Interviewer: The target is the Streptomyces killer toxin-like beta/gamma crystallin domain-containing protein from Catellatospora coxensis: MGRRTSWYRSLRMTGVALAAAAVAATVVPAPAHATYVVHCETKASQIHATAGSWCFAGTGSIPVNIPQTSLVLAGDRNLLVEFSDGSSVKVNAWAIRSVCVQIFNSCVPRNTVRITRS

The starting nanobody, numbered sequentially along its chain, is: QVQLAETGGGLVQPGGARTLSCAASESISSFITMGWYRQAPGKPRELVAEIFLDGVPVYGDSLKGRFTISRDNAANTVNLQMNNLAPEDTALYYCNALIQRGKEYYTYWGQGTQVTVSS

Predicted structure:
């Protein structure tokens, strides 16, 4: 039996959605929180790193720690990706951007510290 | 529906070399990524190498520069040159592709080809 050490207790928001309720005008806000991590589905933003891919849905800004980011797939929203060296890239919806520096036939990836979906 | 077919596996002596090839059932020129993962018995699957749409390669951390990935759009293949093989490289090697169809991303896997490095 493994120890459950999830730092993502906020990710299990199950009861929140009901308030969006019968009102069509606001169906957007109930579950539409800040950007959050999801299973990599076909429309999500993807931060592609050497250790694996991290996928995101929602809108807004989220701090992250994704070392060795090499590729960004914007998915269904415009994406701003900020790196630990203070640089950033903006990637329009459904666009793809390589974000590493190429040295000696190899990608030198960057560390992603914040993403913003809009 | 994309099909990926790996070839080039087999038995290799330590220090030996081998080239794996992955053929796709459609043009790879627009694939976002195409590359290789491996899985040894009892271990999780891990990235070996992949090549991006723009030709940029990315390698897994454990390879120490021994492997080289290349893409041949004319042959519709992605190749993995493996040099200085060691018993730790024994694994089932899978071809993988990430593609975009319209406003959706899809991932495809091959059946795998076994590479066995015997001492």
């Amino acid at each position: 039996m493994g120890r459950r050490t999830s730092w993502y207790r906020s990710l299990r928001m199950t009861g929140v959605a009901l308030a969006a309720a019968a009102v069509a005008a606001t169906v957007v806000p109930a579950p539409a929180h800040a950007t959050y991590v999801v299973h990599c589905e076909t429309k999500a933003s993807q931060i592609h790193a050497t250790a694996g891919s991290w996928c995101f849905a929602g809108t807004g800004s989220i701090p992250v720690n994704i070392p060795q980011t090499s590729l960004v797939l914007a998915g269904d929203r415009n994406l701003l990706v900020e790196f630990s060296d203070g640089s950033s890239v903006k990637v329009n919806a459904w666009a793809i951007r390589s974000v590493c520096v190429q040295i000696f036939n190899s990608c030198v990836p960057r560390n992603t510290v914040r993403i913003t979906r809009s | 529906q994309v099909q990926l077919a790996e070839t080039g596996g087999g038995l290799v002596q330590p220090g030996g070399a081998r080239t794996l090839s992955c053929a796709a059932s459609e043009s790879i020129s627009s694939f976002i990524t195409m590359g290789w993962y491996r899985q040894a018995p009892g271990k999780p699957r891990e990235l070996v190498a992949e090549i991006f749409l723009d030709g940029v390669p990315v390698y897994g951390d454990s390879l120490k520069g021994r492997f080289t990935i290349s893409r041949d759009n004319a042959a519709n293949t992605v190749n993995l040159q493996m040099n200085n093989l060691a018993p730790e490289d024994t694994a089932l090697y899978y071809c993988n592709a990430l593609i975009q169809r319209g406003k959706e991303y899809y991932t495809y896997w091959g059946q795998g080809t076994q590479v066995t490095v015997s001492s």

Designer: Every structure and binding effect discussed here is computed, not measured.

Interviewer: What happens with E50I and V56I in the binder's CDR2, plus Y105F in CDR3?

Designer: That variant comes out far behind the start in the prediction. The original Glu50 hydrogen-bonds to target His48, Val56 grazes target Gln102 and Cys107, and Tyr105 lies against target Leu73, Gly75 and Trp94. The variant has no reliable placement, and this comparison cannot separate the three effects.

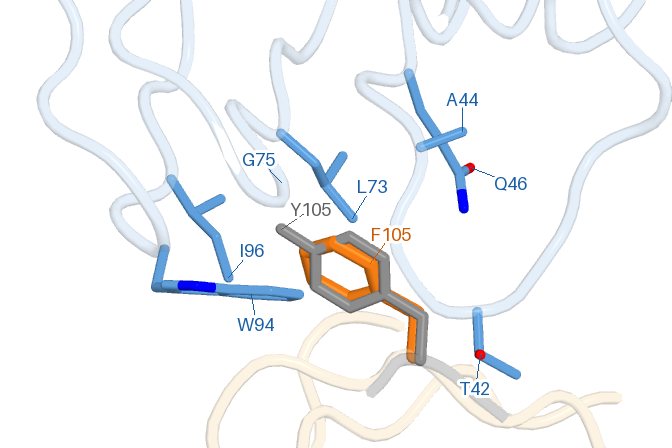
Y105F overlaid on the earlier pose near target Leu73, Gly75 and Trp94, with old side chains gray, new ones orange and target residues blue. In every panel, a dashed line is a polar contact in that particular model; the discussion ignores those that don't recur across predictions.

Interviewer: And Y105F alone?

Designer: It comes out about level, so the baseline keeps tyrosine. Phenylalanine loses the hydrogen bond to target Gly75's backbone, but retains the backbone bond with target Thr42, still covers Leu73 and Trp94, and reaches Ile96. The hydroxyl appears dispensable.

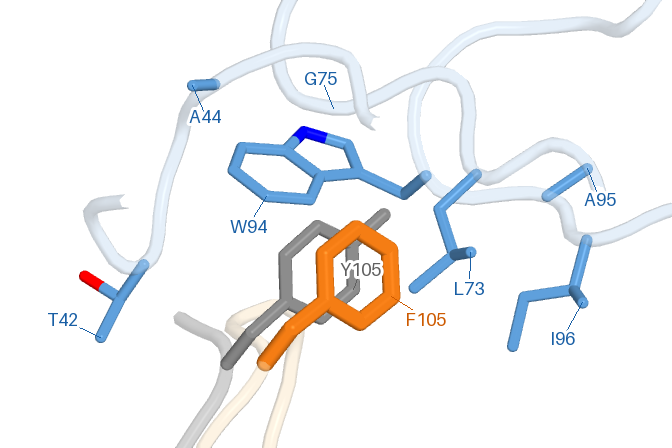
Y105F among target Thr42, Leu73, Trp94 and Ile96.

Interviewer: What about K103I, also in CDR3?

Designer: The prediction puts it behind. Binder Lys103 rests on target Trp94, whereas the isoleucine variant cannot be placed with confidence. A long, flexible, positively charged chain may suit that aromatic ring better than a short, branched one.

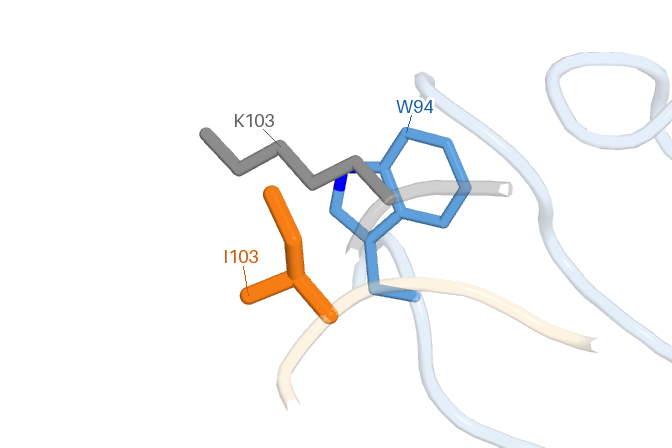
K103I beside target Trp94.

Interviewer: How does V56M fare in CDR2?

Designer: It comes out ahead in the prediction and becomes the baseline. Where valine only brushes the target, methionine settles against its Gln102, Ser106 and Cys107. The extra reach probably closes a gap.

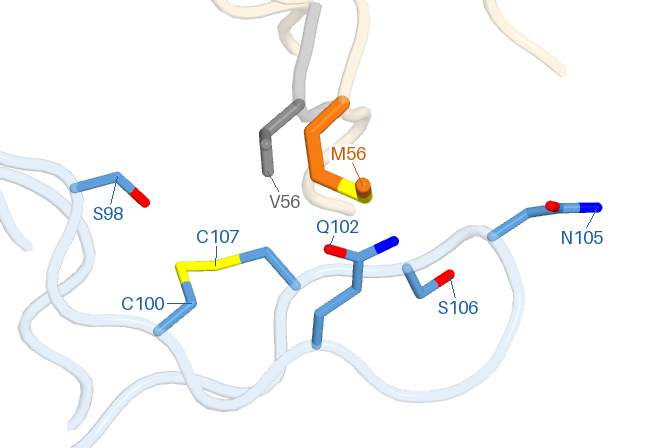
V56M near target Gln102, Ser106 and Cys107.

Interviewer: And V58R, two residues along?

Designer: That variant falls behind in the prediction. Valine sits against target Cys107; arginine instead hydrogen-bonds to target Ser53 and the backbone of Ala49 and Gly52. Meanwhile, binder Leu47, Met56 and Pro57 lose packing on target Thr50, Gln102 and Asn105, respectively. The new polar bonds apparently cannot repay those losses.

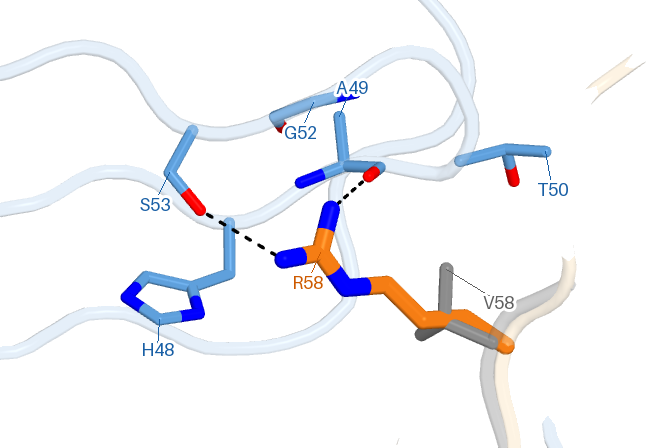
V58R near target Ala49, Gly52 and Ser53, with the old binder overlaid on the new pose.

Interviewer: What does L53F do in the same loop?

Designer: It moves ahead in the prediction, so Phe53 joins Met56 in the baseline. Leucine has no consistent partner, but the larger ring reaches target Ile96, and binder Phe52 gains contact with target His48. Covering more of this hydrophobic strand surface is the likely benefit.

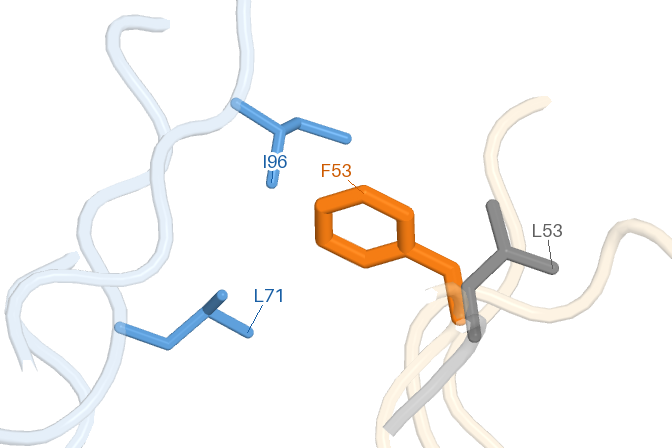
L53F beside target Leu71 and Ile96.

Interviewer: Suppose F52G, F53M and Y105S come together.

Designer: The variant lands far behind in the prediction, without a dependable pose. It removes three binder rings, which cover target His48, Ser70 and Leu71, then Ile96, then Leu73 and Trp94. Lost packing is plausible, though no single replacement can be blamed.

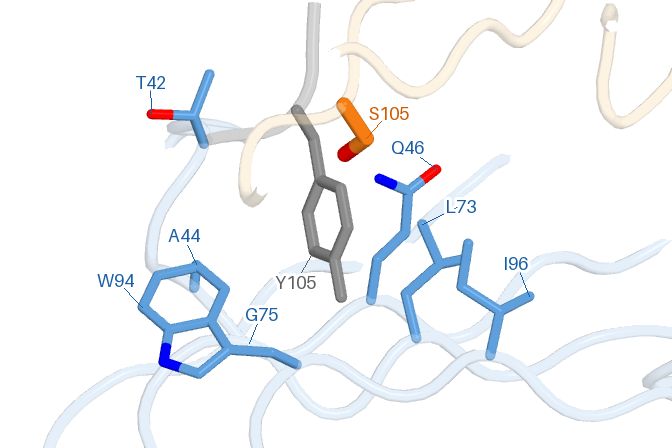
Y105S near target Thr42, Leu73, Gly75 and Trp94.

Interviewer: What about E104L in CDR3?

Designer: In the prediction, it trails by a wide margin. Both glutamate and leucine lie against target Thr42, so the contacts do not explain this. Losing a negative charge near target Lys43 might matter.

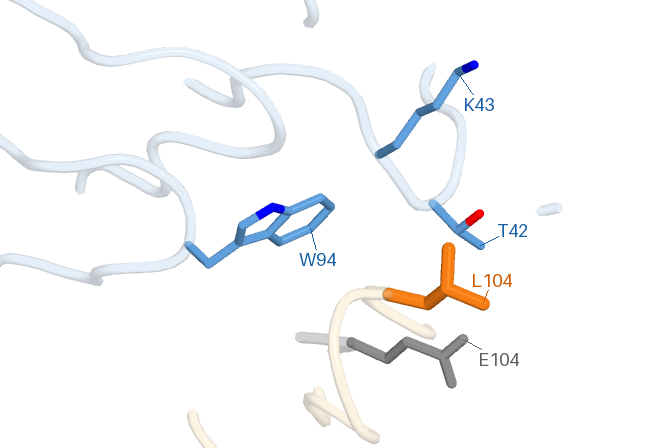
E104L with target Thr42, Lys43 and Trp94.

Interviewer: And E50I by itself?

Designer: Far behind the baseline in the prediction. Glutamate both hydrogen-bonds to and rests against target His48, while isoleucine finds no stable partner. The pose shifts, with binder Phe52 leaving His48 and binder Tyr106 leaving target Thr42. The polar pairing seems to hold the nanobody in register, and its loss could account for the first variant's result too.

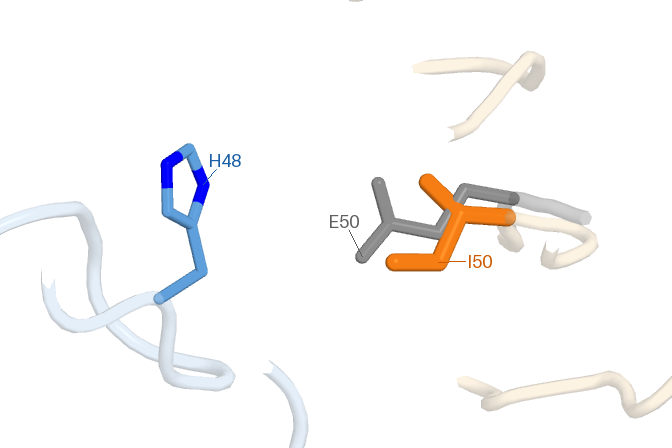
E50I beside target His48.

Interviewer: How about F52E with E104D and Y105I?

Designer: This combination also comes out far behind in the prediction, with no trustworthy placement. It puts a charge where the binder meets target Leu71, shortens the side chain against target Thr42, and removes the ring against target Trp94. Any of these could contribute.

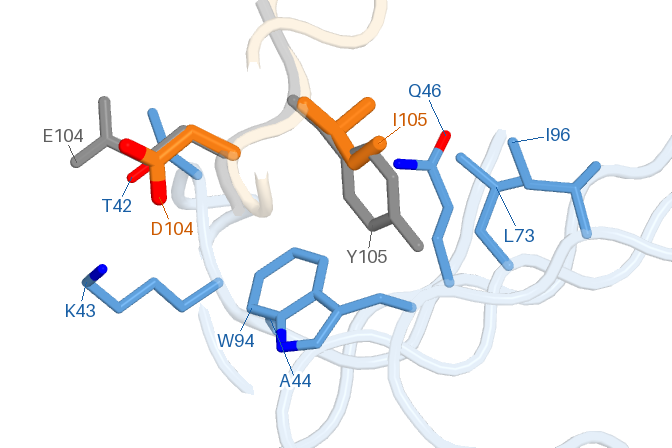
Y105I and E104D overlaid on the earlier pose near target Thr42, Lys43, Leu73 and Trp94.

Interviewer: What follows from F52K, M56V and L98F?

Designer: The prediction leaves that variant far behind, and its pose is uncertain. It reverses the helpful methionine replacement, brings a charge toward target Leu71, and enlarges the CDR3 residue touching target Leu73. Their individual costs remain unresolved.

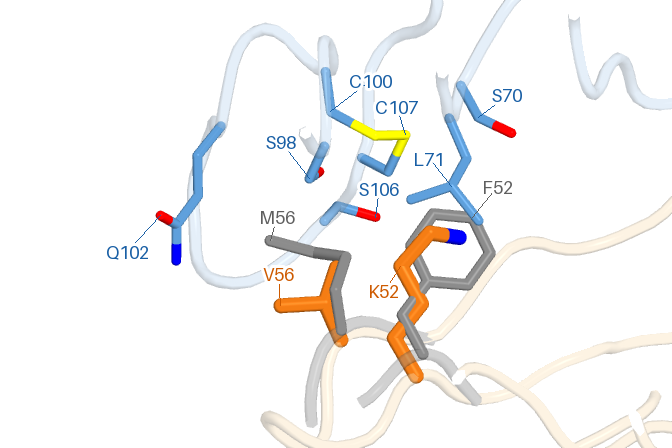
F52K and M56V overlaid on the earlier pose near target Ser70, Leu71, Gln102 and Cys107.

Interviewer: And T33F in CDR1, with F52L and P57L?

Designer: Together they come out ahead in the prediction, and all enter the baseline. Binder Phe33 covers target His48 and Leu71, which threonine hardly reaches, while the smaller Leu52 keeps only target Ser70. One ring seems to take over from another.

Binder Leu57 forms backbone hydrogen bonds with target Asn105 and Cys107; unlike proline, it has an amide hydrogen to donate. Binder Asp54 also gains a bond to target Ser98, although binder Gln100 loses one to target Trp94's backbone. The credit belongs to the combination.

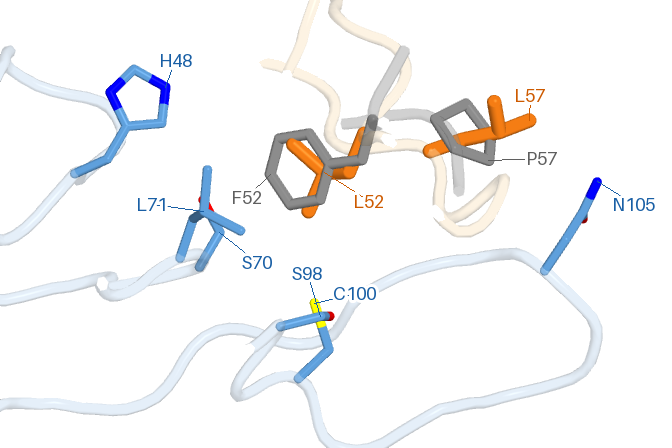
F52L and P57L near target His48, Ser70, Leu71 and Asn105.

Interviewer: What happens with V58S?

Designer: It slips behind in the prediction. The binder's valine fits against target Cys107, which serine scarcely reaches. With the arginine result, this suggests a preference for compact, nonpolar packing here.

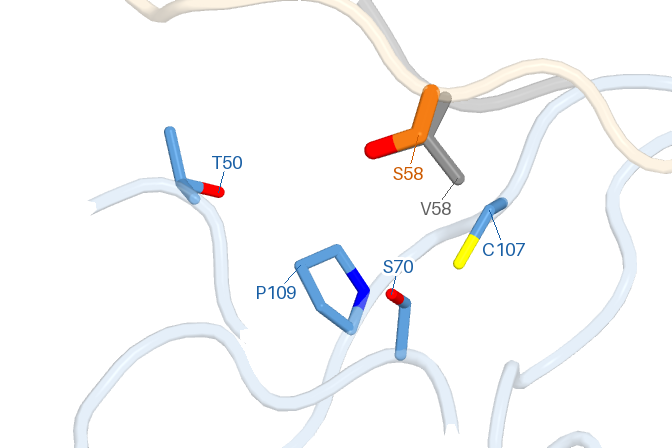
V58S near target Thr50, Ser70, Cys107 and Pro109.

Interviewer: And L98I, at the base of CDR3?

Designer: The baseline stays ahead in the prediction. Leucine presses against target Leu73, whereas isoleucine only skims it and Gln46, although binder Gln100 recovers its bond to target Trp94. The isomers are equal in size, so branching probably determines the fit.

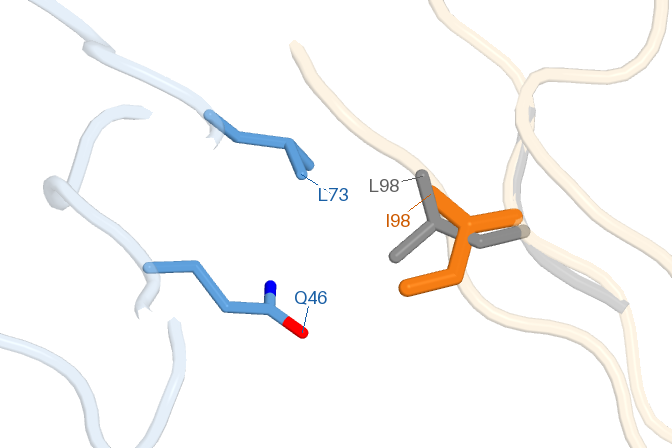
L98I beside target Gln46 and Leu73.

Interviewer: How do L52K, L57T and Q100N fare together?

Designer: They end up far behind in the prediction. Binder Lys52 gains a hydrogen bond to target Ser70, but Thr57 loses the backbone pairing with target Asn105 and Cys107, and Met56 loses target Cys100 and Ser106. Binder position 100 remains peripheral. Loosening CDR2 may be the cost, though no replacement is isolated.

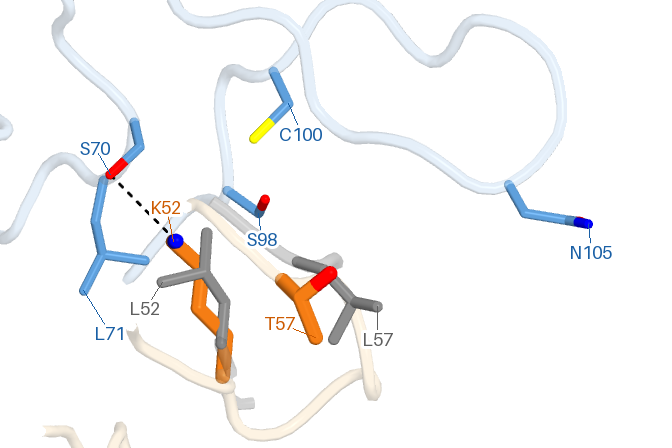
L52K and L57T near target Ser70, Leu71 and Asn105.

Interviewer: What about L57V, Y105E and Y106S?

Designer: That variant comes out a long way behind in the prediction. Binder Val57 keeps the backbone bond with target Cys107 but not Asn105. Glu105 gives up tyrosine's hydrogen bonds and broad packing, and binder positions 104 and 106 both lose target Thr42. CDR3 thus sheds much of its contact, a likely but unproven cause.

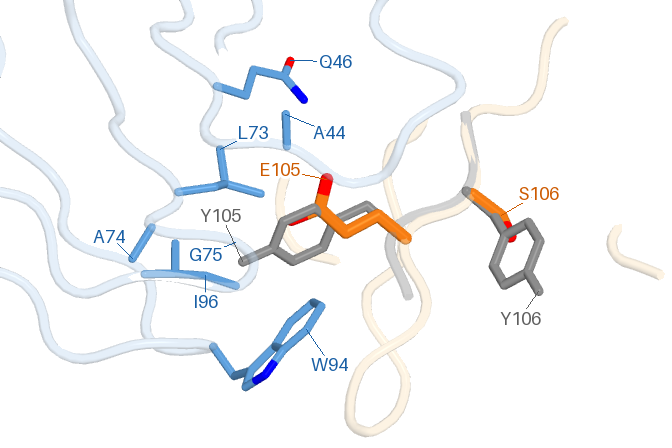
Y105E and Y106S near target Gln46, Leu73, Gly75 and Trp94.

Interviewer: What does G55N do in CDR2?

Designer: It finishes roughly even in the prediction, and the baseline retains glycine. Either residue makes only glancing contact with target Asn105, so the added side chain seems to offer little.

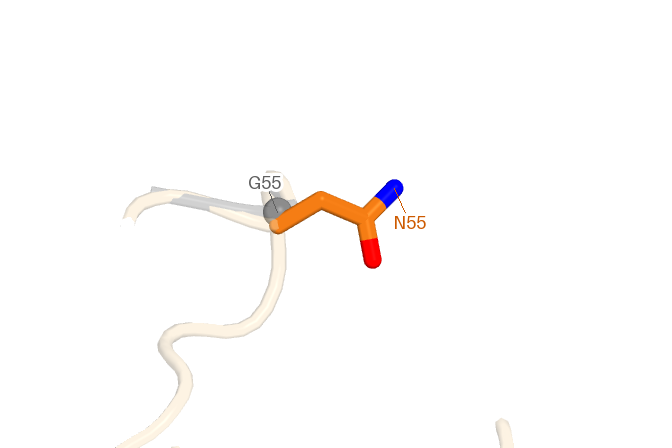
G55N, with no target residue close enough to draw.

Interviewer: And G55V?

Designer: Valine falls far behind in the prediction. Its contact with target Asn105 is just as faint, so the interface offers no explanation. The loop may need a backbone turn that glycine and asparagine adopt readily but branched valine resists.

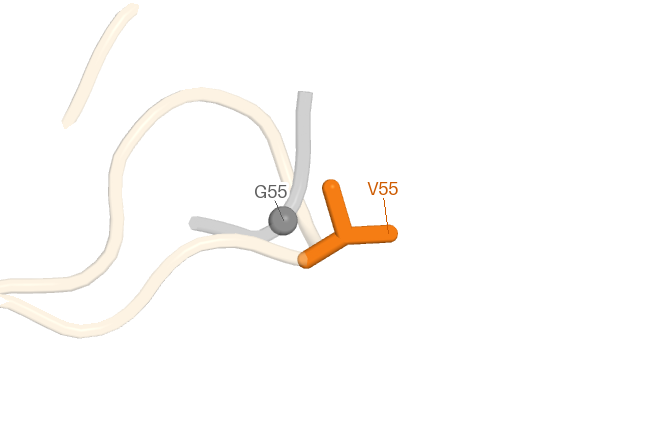
G55V, with no target residue near enough to appear.

Interviewer: Which design is best overall?

Designer: The one carrying T33F, F52L, L53F, V56M and P57L, which comes out far ahead of the start in the prediction and has a confidently modelled interface: QVQLAETGGGLVQPGGARTLSCAASESISSFIFMGWYRQAPGKPRELVAEILFDGMLVYGDSLKGRFTISRDNAANTVNLQMNNLAPEDTALYYCNALIQRGKEYYTYWGQGTQVTVSS

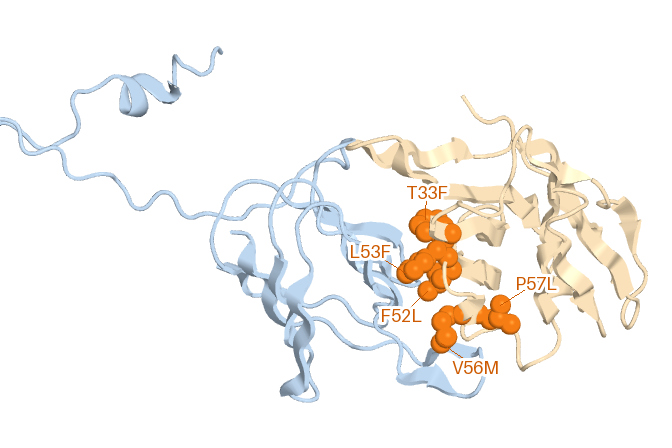
The final complex, with the target pale blue, the binder pale orange and side chains that differ from the start as orange spheres.

Interviewer: What does this target want from a binder?

Designer: The predictions favor hydrophobic coverage of its strands, held in place by polar pairing. On the binder, that means Glu50 bonding to target His48, Phe53 over Leu71 and Ile96, Met56 reaching Gln102 and Cys107, and Val58 against Cys107. Phe33, Leu52 and backbone-bonding Leu57 are favored as a set. In CDR3, they favor Leu98 against target Leu73, Lys103 against Trp94, Glu104 beside Thr42, and tyrosine or phenylalanine at 105.

They disfavor hydrophobic replacements for binder Glu50, Lys103 or Glu104, arginine or serine at 58, isoleucine at 98 and valine at 55. Variants with a charged residue at 52 or no ring at 105 also trail, though always alongside other changes.